Scientist: The surface this minibinder covers spans strands, loops and a helix of a VRR-NUC domain-containing protein from Sphingomonas.

The target sequence is: MANNAHTTLVRSALVALSQQGHLAWDNQTGAGWVGKFVTRTATGRTILDSARPISFGLPGSADIIGVLVGGKPLAAEAKTGTGRQRRNQQNFQAAWEKRGGIYVVFRSVDELLGMICDRIAA

The starting three-helix binder is: MSEEQQELLRIFRGGDPESRRGGLRVAQILYEIFIEQNGEERAEEFARFLLERFDPGMREEFLAWLRRRA

Predicted complex (target, then binder):
């Protein structure tokens, strides 16, 4: 679950997206918590008030969900090492893009920002 | 309220009109994908999870959209 390199990449991406003015959050795949505040700290800890665990069954959803400057929906999947996009992630991507969302797969922050720039220009 | 909670609220509540419409669209797309993959079982729980990220105005817009879907 907690891949240190993957987690670090996702955190770095969120910082970079925020620095560019985009709105984004860490969207942990297939799991979540129900409570008054569902947030994630820089150390990866989830903070909830009156919380209980819940799983949503959203297989293949991206690591990052957000809104780009200008209002376009973003889903971004971080891959490290030999990680490759799995079938359920491909299915999620197709469903997301069918509805007008921008979906990217990235292995570095620079790659992510470049892809977003290209997709906004298009 | 923690710093992370305040930042999360800014992401969903403090943006310009385009960013707010985008956030609503994100929620709508996630909801549609949830239904497509899981059917309508637990749809209410998922909708509530999404709504907790919105201010009252955006919650009303999302709920209105849900009613139109029915």
């Amino acid at each position: 679950m907690a891949n240190n390199a993957h987690t670090t990449l996702v955190r770095s991406a969120l910082v970079a997206l925020s620095q560019q003015g985009h709105l984004a959050w860490d969207n942990q795949t297939g799991a979540g918590w129900v409570g008054k505040f569902v947030t994630r700290t820089a150390t990866g800890r989830t903070i909830l008030d009156s919380a209980r665990p819940i799983s949503f069954g959203l297989p293949g959803s991206a690591d990052i969900i957000g809104v780009l400057v200008g209002g376009k929906p973003l889903a971004a999947e971080a891959k490290t090492g030999t990680g490759r996009q799995r079938r359920n992630q491909q299915n999620f991507q197709a469903a997301w893009e069918k509805r007008g969302g921008i979906y990217v797969v990235f292995r570095s922050v620079d790659e992510l920002l470049g892809m977003i720039c290209d997709r906004i220009a298009a | 309220m923690s710093e992370e909670q305040q930042e999360l609220l800014r992401i969903f509540r403090g943006g310009d009109p385009e960013s707010r419409r985008g956030g609503l669209r994100v929620a709508q797309i996630l909801y549609e994908i949830f239904i497509e993959q899981n059917g309508e079982e637990r749809a209410e729980e998922f909708a509530r999870f999404l709504l907790e990220r919105f201010d009252p105005g955006m919650r009303e817009e999302f709920l209105a959209w849900l009613r139109r879907r029915a």

Colleague: Every structure and binding effect here is a computed estimate, untested by experiment. Each trial makes replacements in the reference, the best binder so far, and they carry forward only if it ranks better.

Scientist: What comes of Ile33 to Tyr, Phe34 to Leu and Gln37 to Trp, in helix 2?

Colleague: The trial ranks worse. Ile33 lies against target Phe92, Ala95 and Trp96; tyrosine keeps only Phe92, reaching instead to target Leu58 and the Pro59 backbone. Position 34 loses target Phe56, Trp37 meets target Asn91, and the binder shifts, perhaps to accommodate the larger rings.

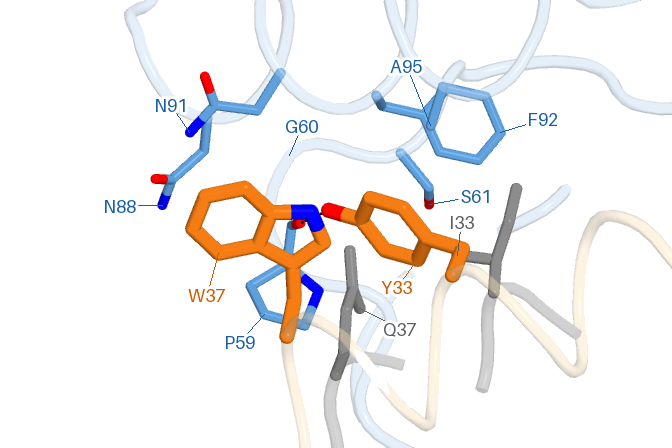
Ile33 to Tyr and Gln37 to Trp near target Pro59, Asn91 and Phe92, with old side chains gray, new ones orange and target residues blue. Throughout, dashed lines are the polar contacts of just the one model drawn; a bond that most other predictions lack is treated as absent in the text.

Scientist: And Arg25 to Lys, Val26 to Ala and Glu52 to Arg?

Colleague: Predicted binding is weaker. Lys25 lacks arginine's hydrogen bond to the target's Arg99 backbone. Ala26 only grazes target Pro73 and Trp96, probably leaving a gap that valine fills. Position 52 stays off the interface.

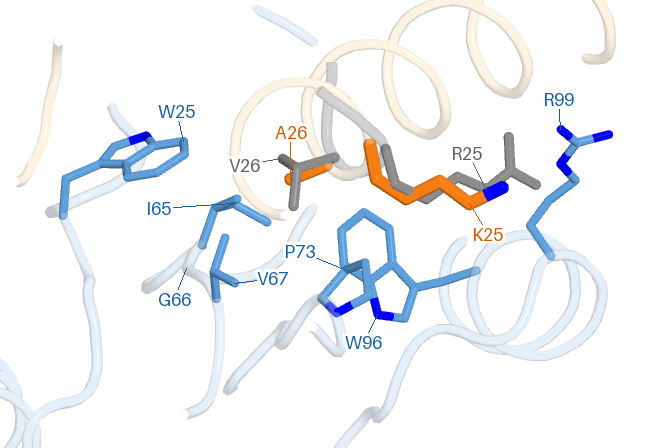
Val26 to Ala and Arg25 to Lys near target Pro73, Trp96 and Arg99.

Scientist: What about Gln5 to Glu, Glu18 to Leu and Phe34 to Trp?

Colleague: That ranks worse. Trp34 trades target Phe56 for Gly57, position 18 loosens against target Gly70, and the binder moves. Tryptophan may be too bulky for that loop.

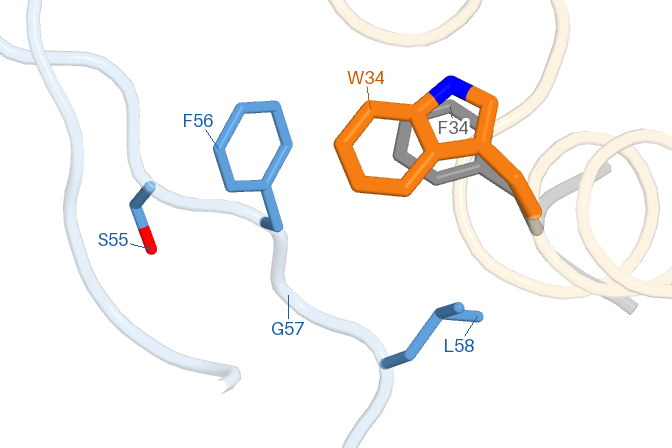
Phe34 to Trp beside target Phe56, Gly57 and Leu58.

Scientist: How do Glu18 to Ala, Ser19 to Ile and Phe46 to Tyr fare?

Colleague: This design is predicted to bind more tightly and becomes the reference. Where serine hardly reaches target Leu23 and Val67, Ile19 rests on both, plausibly burying a hydrophobic patch on the strands. Tyr46 adds target Leu58 to its Phe56 contact, and Ala18 keeps target Gly70. Their individual contributions are unknown.

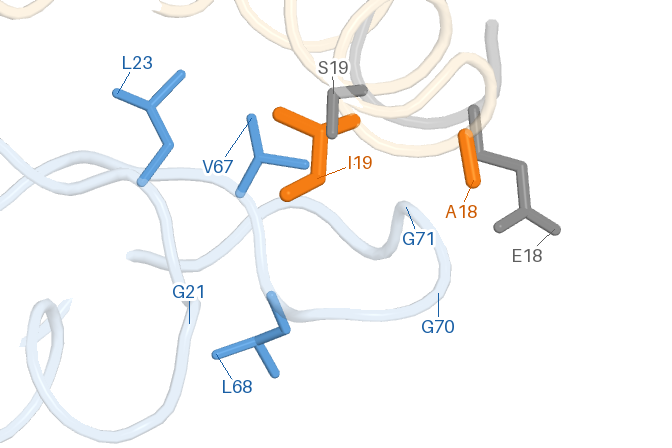
Ser19 to Ile and Glu18 to Ala near target Leu23, Val67 and Gly70.

Scientist: Next, Leu9 to Arg, Gly15 to Arg and Phe49 to Tyr?

Colleague: It ranks better, so all three enter the reference. Arg15, in a loop, reaches target Leu23, which glycine does not. Tyr49 keeps target Phe56, and Arg9 makes no lasting contact. Binder Ile11 and Phe12 gain target Trp25, suggesting a better seated helix 1.

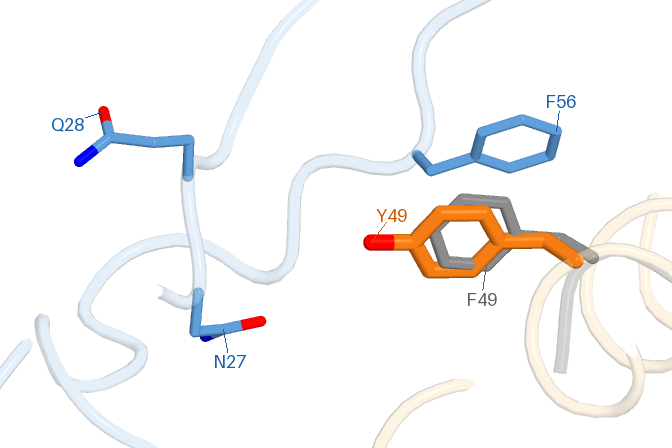
Phe49 to Tyr near target Asn27, Gln28 and Phe56.

Scientist: What happens with Leu30 to Lys, Glu32 to Asn and Glu36 to Pro?

Colleague: Binding is predicted to be far weaker. Both salt bridges to target Arg99 vanish, and position 30 leaves target Phe92 and Trp96 for Asn27 and Leu58. Proline, lacking a backbone hydrogen-bond donor, may also disturb helix 2.

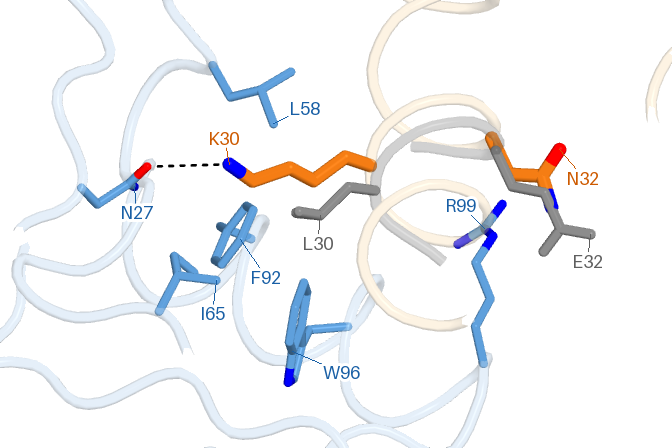
Leu30 to Lys and Glu32 to Asn near target Asn27, Trp96 and Arg99.

Scientist: And Phe12 to Met, Ala18 to Pro and Arg42 to Lys?

Colleague: By the model, this is less likely to bind. Phe12 covers target Leu23, Trp25 and Val67, while methionine holds none. Binder Ile11 and Arg15 lose contacts too, so the ring may anchor that region.

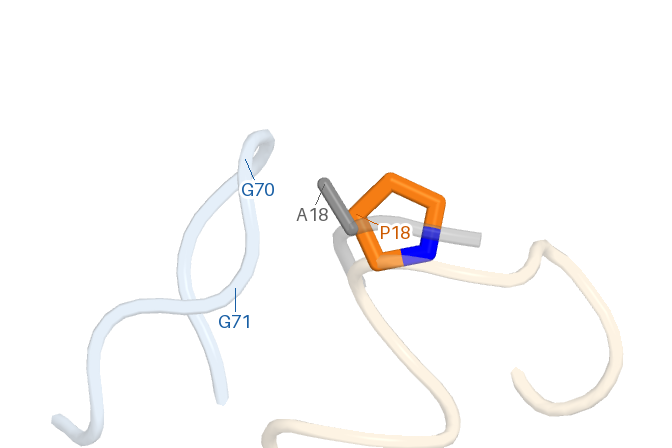
Ala18 to Pro beside target Gly70 and Gly71.

Scientist: What of Ile11 to Arg, Leu30 to Arg and Arg42 to Ala?

Colleague: It ranks about level, and the reference stays. Arg11 keeps target Leu23 but loses Trp25. Arg30 exchanges target Phe92 and Trp96 for Leu58 and a hydrogen bond to Asn27. Gains may offset losses, and a charge at 30 seems tolerable.

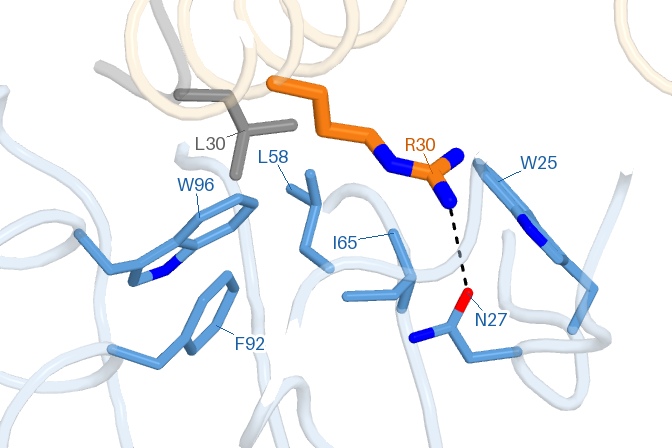
Leu30 to Arg among target Asn27, Leu58, Phe92 and Trp96.

Scientist: How about Ala18 to Gln, Glu32 to Tyr and Gln37 to Met?

Colleague: That ranks far worse. Tyr32 still touches target Arg99 but cannot form glutamate's salt bridge. Gln18 keeps target Gly70, and Met37 settles on target Leu58. The missing charge pair is a likely cause, though binder Arg15, Ile33 and Arg53 also lose contacts.

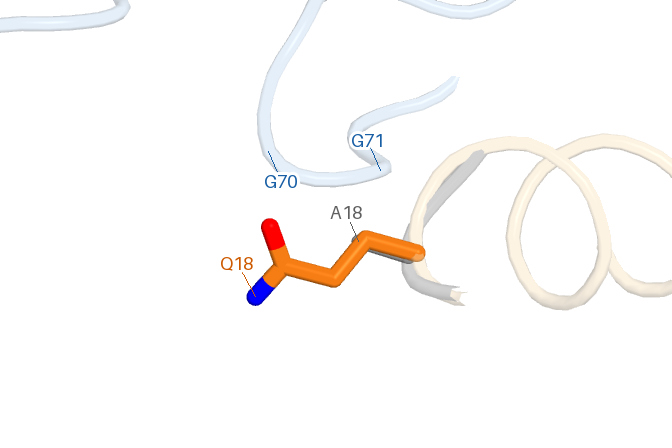
Ala18 to Gln beside target Gly70 and Gly71.

Scientist: Then Gly22 to Lys, Ile33 to Met and Tyr46 to Phe?

Colleague: The model finds binding far less likely. It cannot place the binder reliably, so there are no new contacts to interpret. Gly22 skims target Val67 and Gly71 in the reference, and lysine might not fit there.

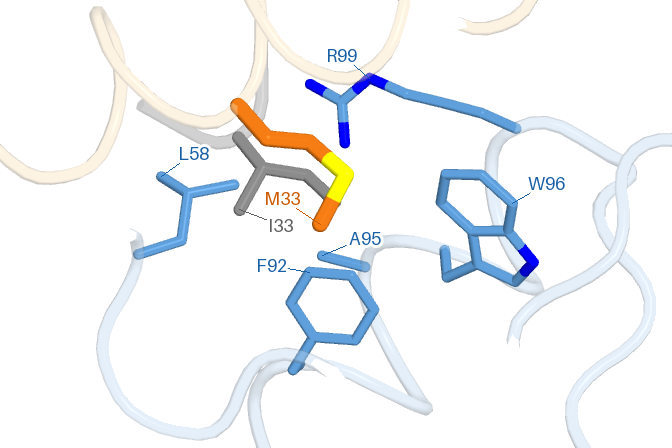
Ile33 to Met near target Phe92, Ala95 and Trp96.

Scientist: What follows from Ile11 to Lys, Ala18 to Ile and Phe34 to Glu?

Colleague: Weaker binding is predicted. Position 11 loses target Trp25, while Ile18 keeps target Gly70. Glu34 still meets target Leu58, but a carboxylate probably suits that hydrophobic neighbor less than a ring does.

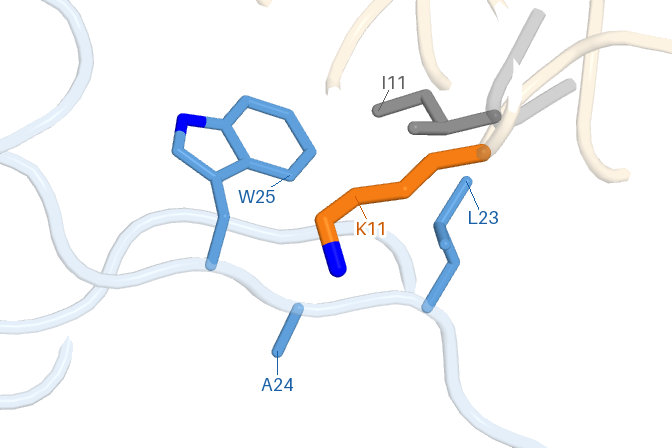
Ile11 to Lys near target Leu23, Ala24 and Trp25.

Scientist: And Ile19 to Ser, Glu32 to Asp and Tyr49 to Leu?

Colleague: The design ranks worse. Ser19 gives up target Leu23 and only brushes Val67; binder Phe12 and Arg15 lose that leucine too. Asp32 preserves the salt bridge and Leu49 adds target Ile54, so the uncovered strand patch seems the likelier cause.

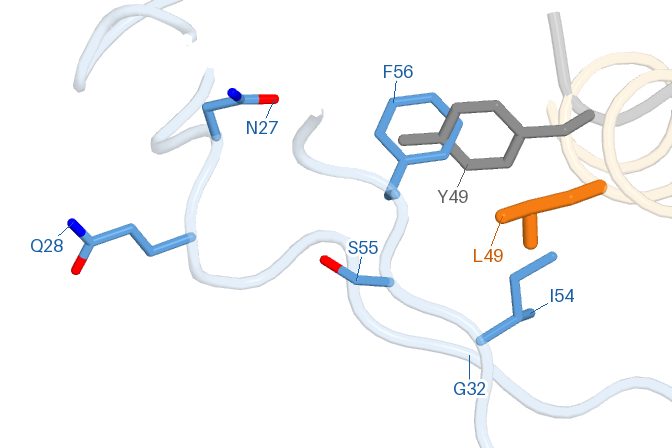
Tyr49 to Leu near target Ile54 and Phe56.

Scientist: What do Arg15 to Lys, Ile29 to Leu and Arg42 to Lys do?

Colleague: They weaken predicted binding. Lys15 loses target Leu23, and Lys42 loses arginine's faint contacts. Leu29 retains target Pro73, Trp96 and Arg99, so lysine's shorter reach may matter, though leucine could also fit differently.

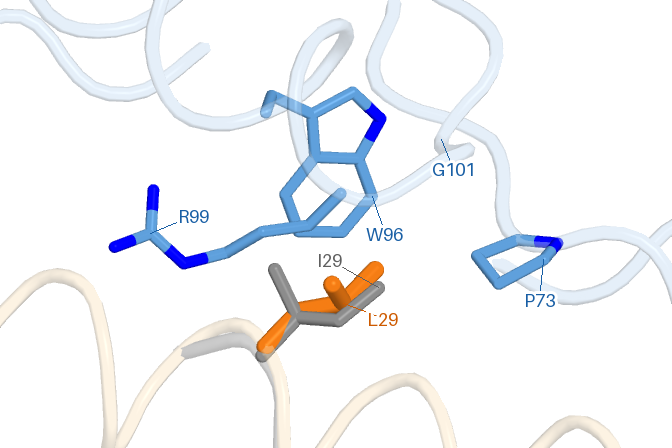
Ile29 to Leu against target Pro73, Trp96 and Arg99.

Scientist: And Ile29 to Leu with Leu30 to His and Glu45 to Ala?

Colleague: This ranks worse. His30 keeps target Trp96 but swaps Phe92 for Leu58 and Ile65, and binder Val26 loses that tryptophan. Disturbed packing there may outweigh Ala45 closing onto target Phe56.

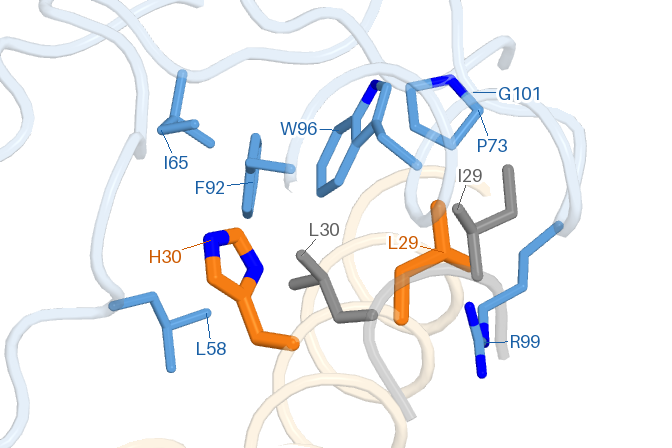
Ile29 to Leu and Leu30 to His near target Ile65, Phe92 and Trp96.

Scientist: How do Arg13 to Tyr, Tyr31 to Phe and Tyr49 to Phe compare?

Colleague: Binding is less likely, by the model. Positions 13 and 31 remain off the target, and Phe49 keeps target Phe56, so their own contacts don't explain it. Elsewhere, binder Ile11 and Phe12 lose target Trp25.

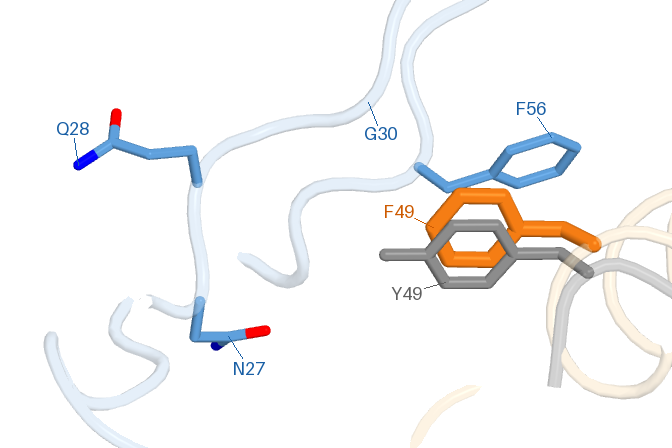
Tyr49 to Phe near target Gln28, Gly30 and Phe56.

Scientist: What about Phe12 to Tyr, Ala18 to Lys and Ile29 to Val?

Colleague: The ranking is essentially unchanged, as is the reference. Tyr12 loses target Val67 but holds Leu23 and Trp25, Val29 loses only target Pro73, and Lys18 keeps target Gly70. A ring at 12 and a branched side chain at 29 may preserve enough fit.

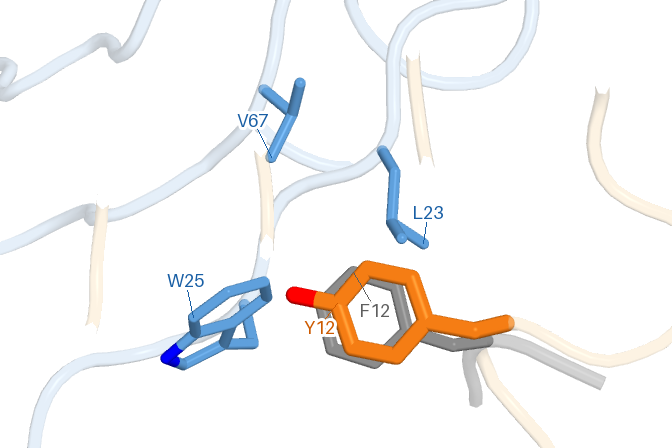
Phe12 to Tyr near target Leu23, Trp25 and Val67.

Scientist: Next, Ala18 to Arg, Ile33 to Met and Arg42 to Ser?

Colleague: It is predicted to bind more weakly. Arg18 and Met33 keep their partners, so the contacts explain little. Binder Leu30 loses target Phe92, and flexible methionine may fit less snugly than isoleucine.

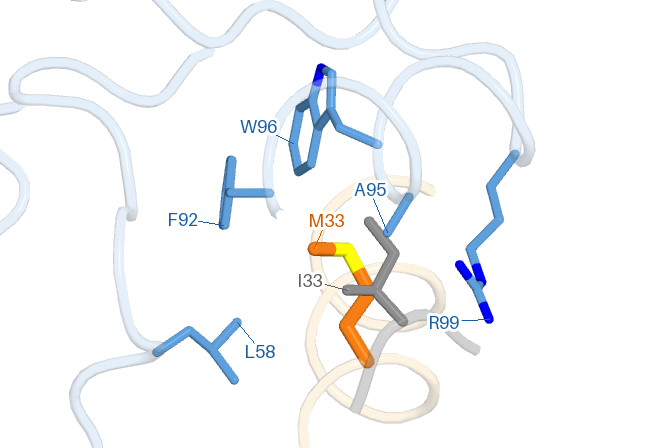
Ile33 to Met among target Leu58, Phe92 and Trp96.

Scientist: And Phe34 to Leu, Glu45 to Ile and Tyr49 to Trp?

Colleague: That trial ranks worse. Leu34 keeps target Leu58, Trp49 keeps target Phe56, and Ile45 rests on target Ile54. However, binder Arg15, Ile33 and Arg53 lose contacts, so added bulk on helix 3 may unsettle the wider interface.

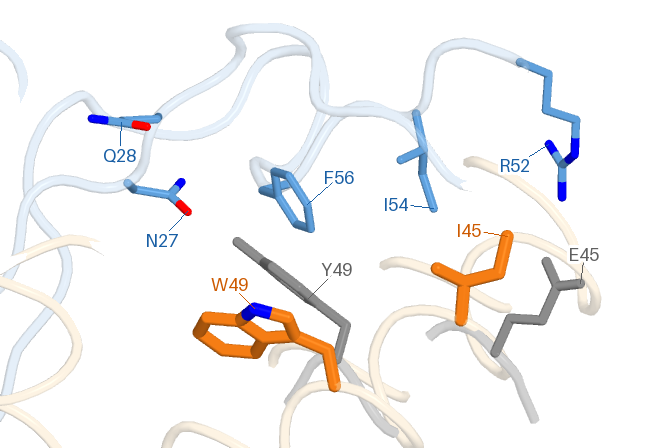
Tyr49 to Trp and Glu45 to Ile near target Ile54 and Phe56.

Scientist: What comes of Glu4 to His, Ile11 to Arg and Glu45 to Ala?

Colleague: Predicted binding is tighter, making this the reference. His4 reaches target Trp25 and Gln28, where glutamate has no stable contact. Arg11 keeps target Leu23 and trades Trp25 for a hydrogen bond to the Ala24 backbone. Ala45 lies against target Phe56, and binder Leu8 gains target Trp25. Arg11 and Ala45 each appear in earlier trials that bring no improvement, so His4 or the combination may be responsible.

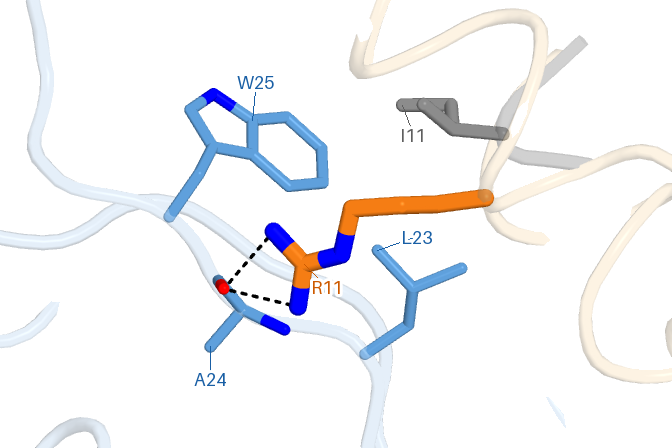
Ile11 to Arg near target Leu23, Ala24 and Trp25, with the old binder laid onto the new pose.

Scientist: Which design is best overall?

Colleague: That one, which ranks far better than the start. It carries the replacements His4, Arg9, Arg11, Arg15, Ala18, Ile19, Ala45, Tyr46 and Tyr49.

Its sequence is: MSEHQQELRRRFRGRDPAIRRGGLRVAQILYEIFIEQNGEERAEAYARYLLERFDPGMREEFLAWLRRRA

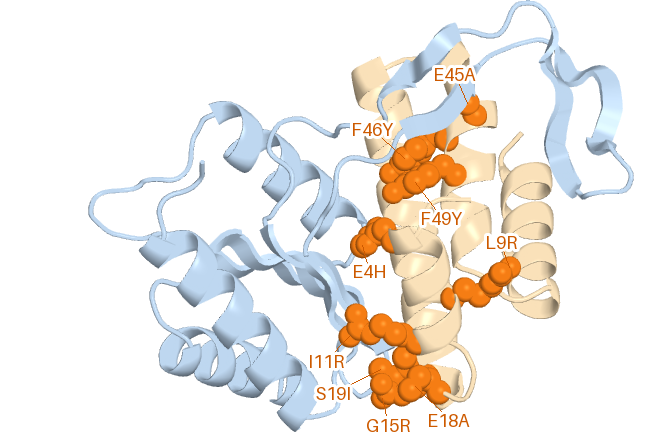
The whole final complex, with the target pale blue, the binder pale orange and side chains that differ from the start as orange spheres.

Scientist: So what does this target want from a binder?

Colleague: With replacements made in groups, each preference is an inference, but the predictions favor covering three hydrophobic patches. Target Leu23, Trp25 and Val67 suit an aromatic ring at binder position 12 and isoleucine at 19, bordered by His4, Arg11 and Arg15. Target Pro73, Phe92 and Trp96 suit branched hydrophobic side chains at binder 26, 29 and 33, with acidic residues at 32 and 36 pairing with target Arg99. The target's Phe56 and Leu58 loop suits binder Phe34, tyrosines at 46 and 49, and a small residue at 45.

The predictions favor keeping binder Gly22 and avoiding bulkier rings at 33, 34 or 49, smaller side chains at 19 or 26, and loss of the salt bridges to target Arg99.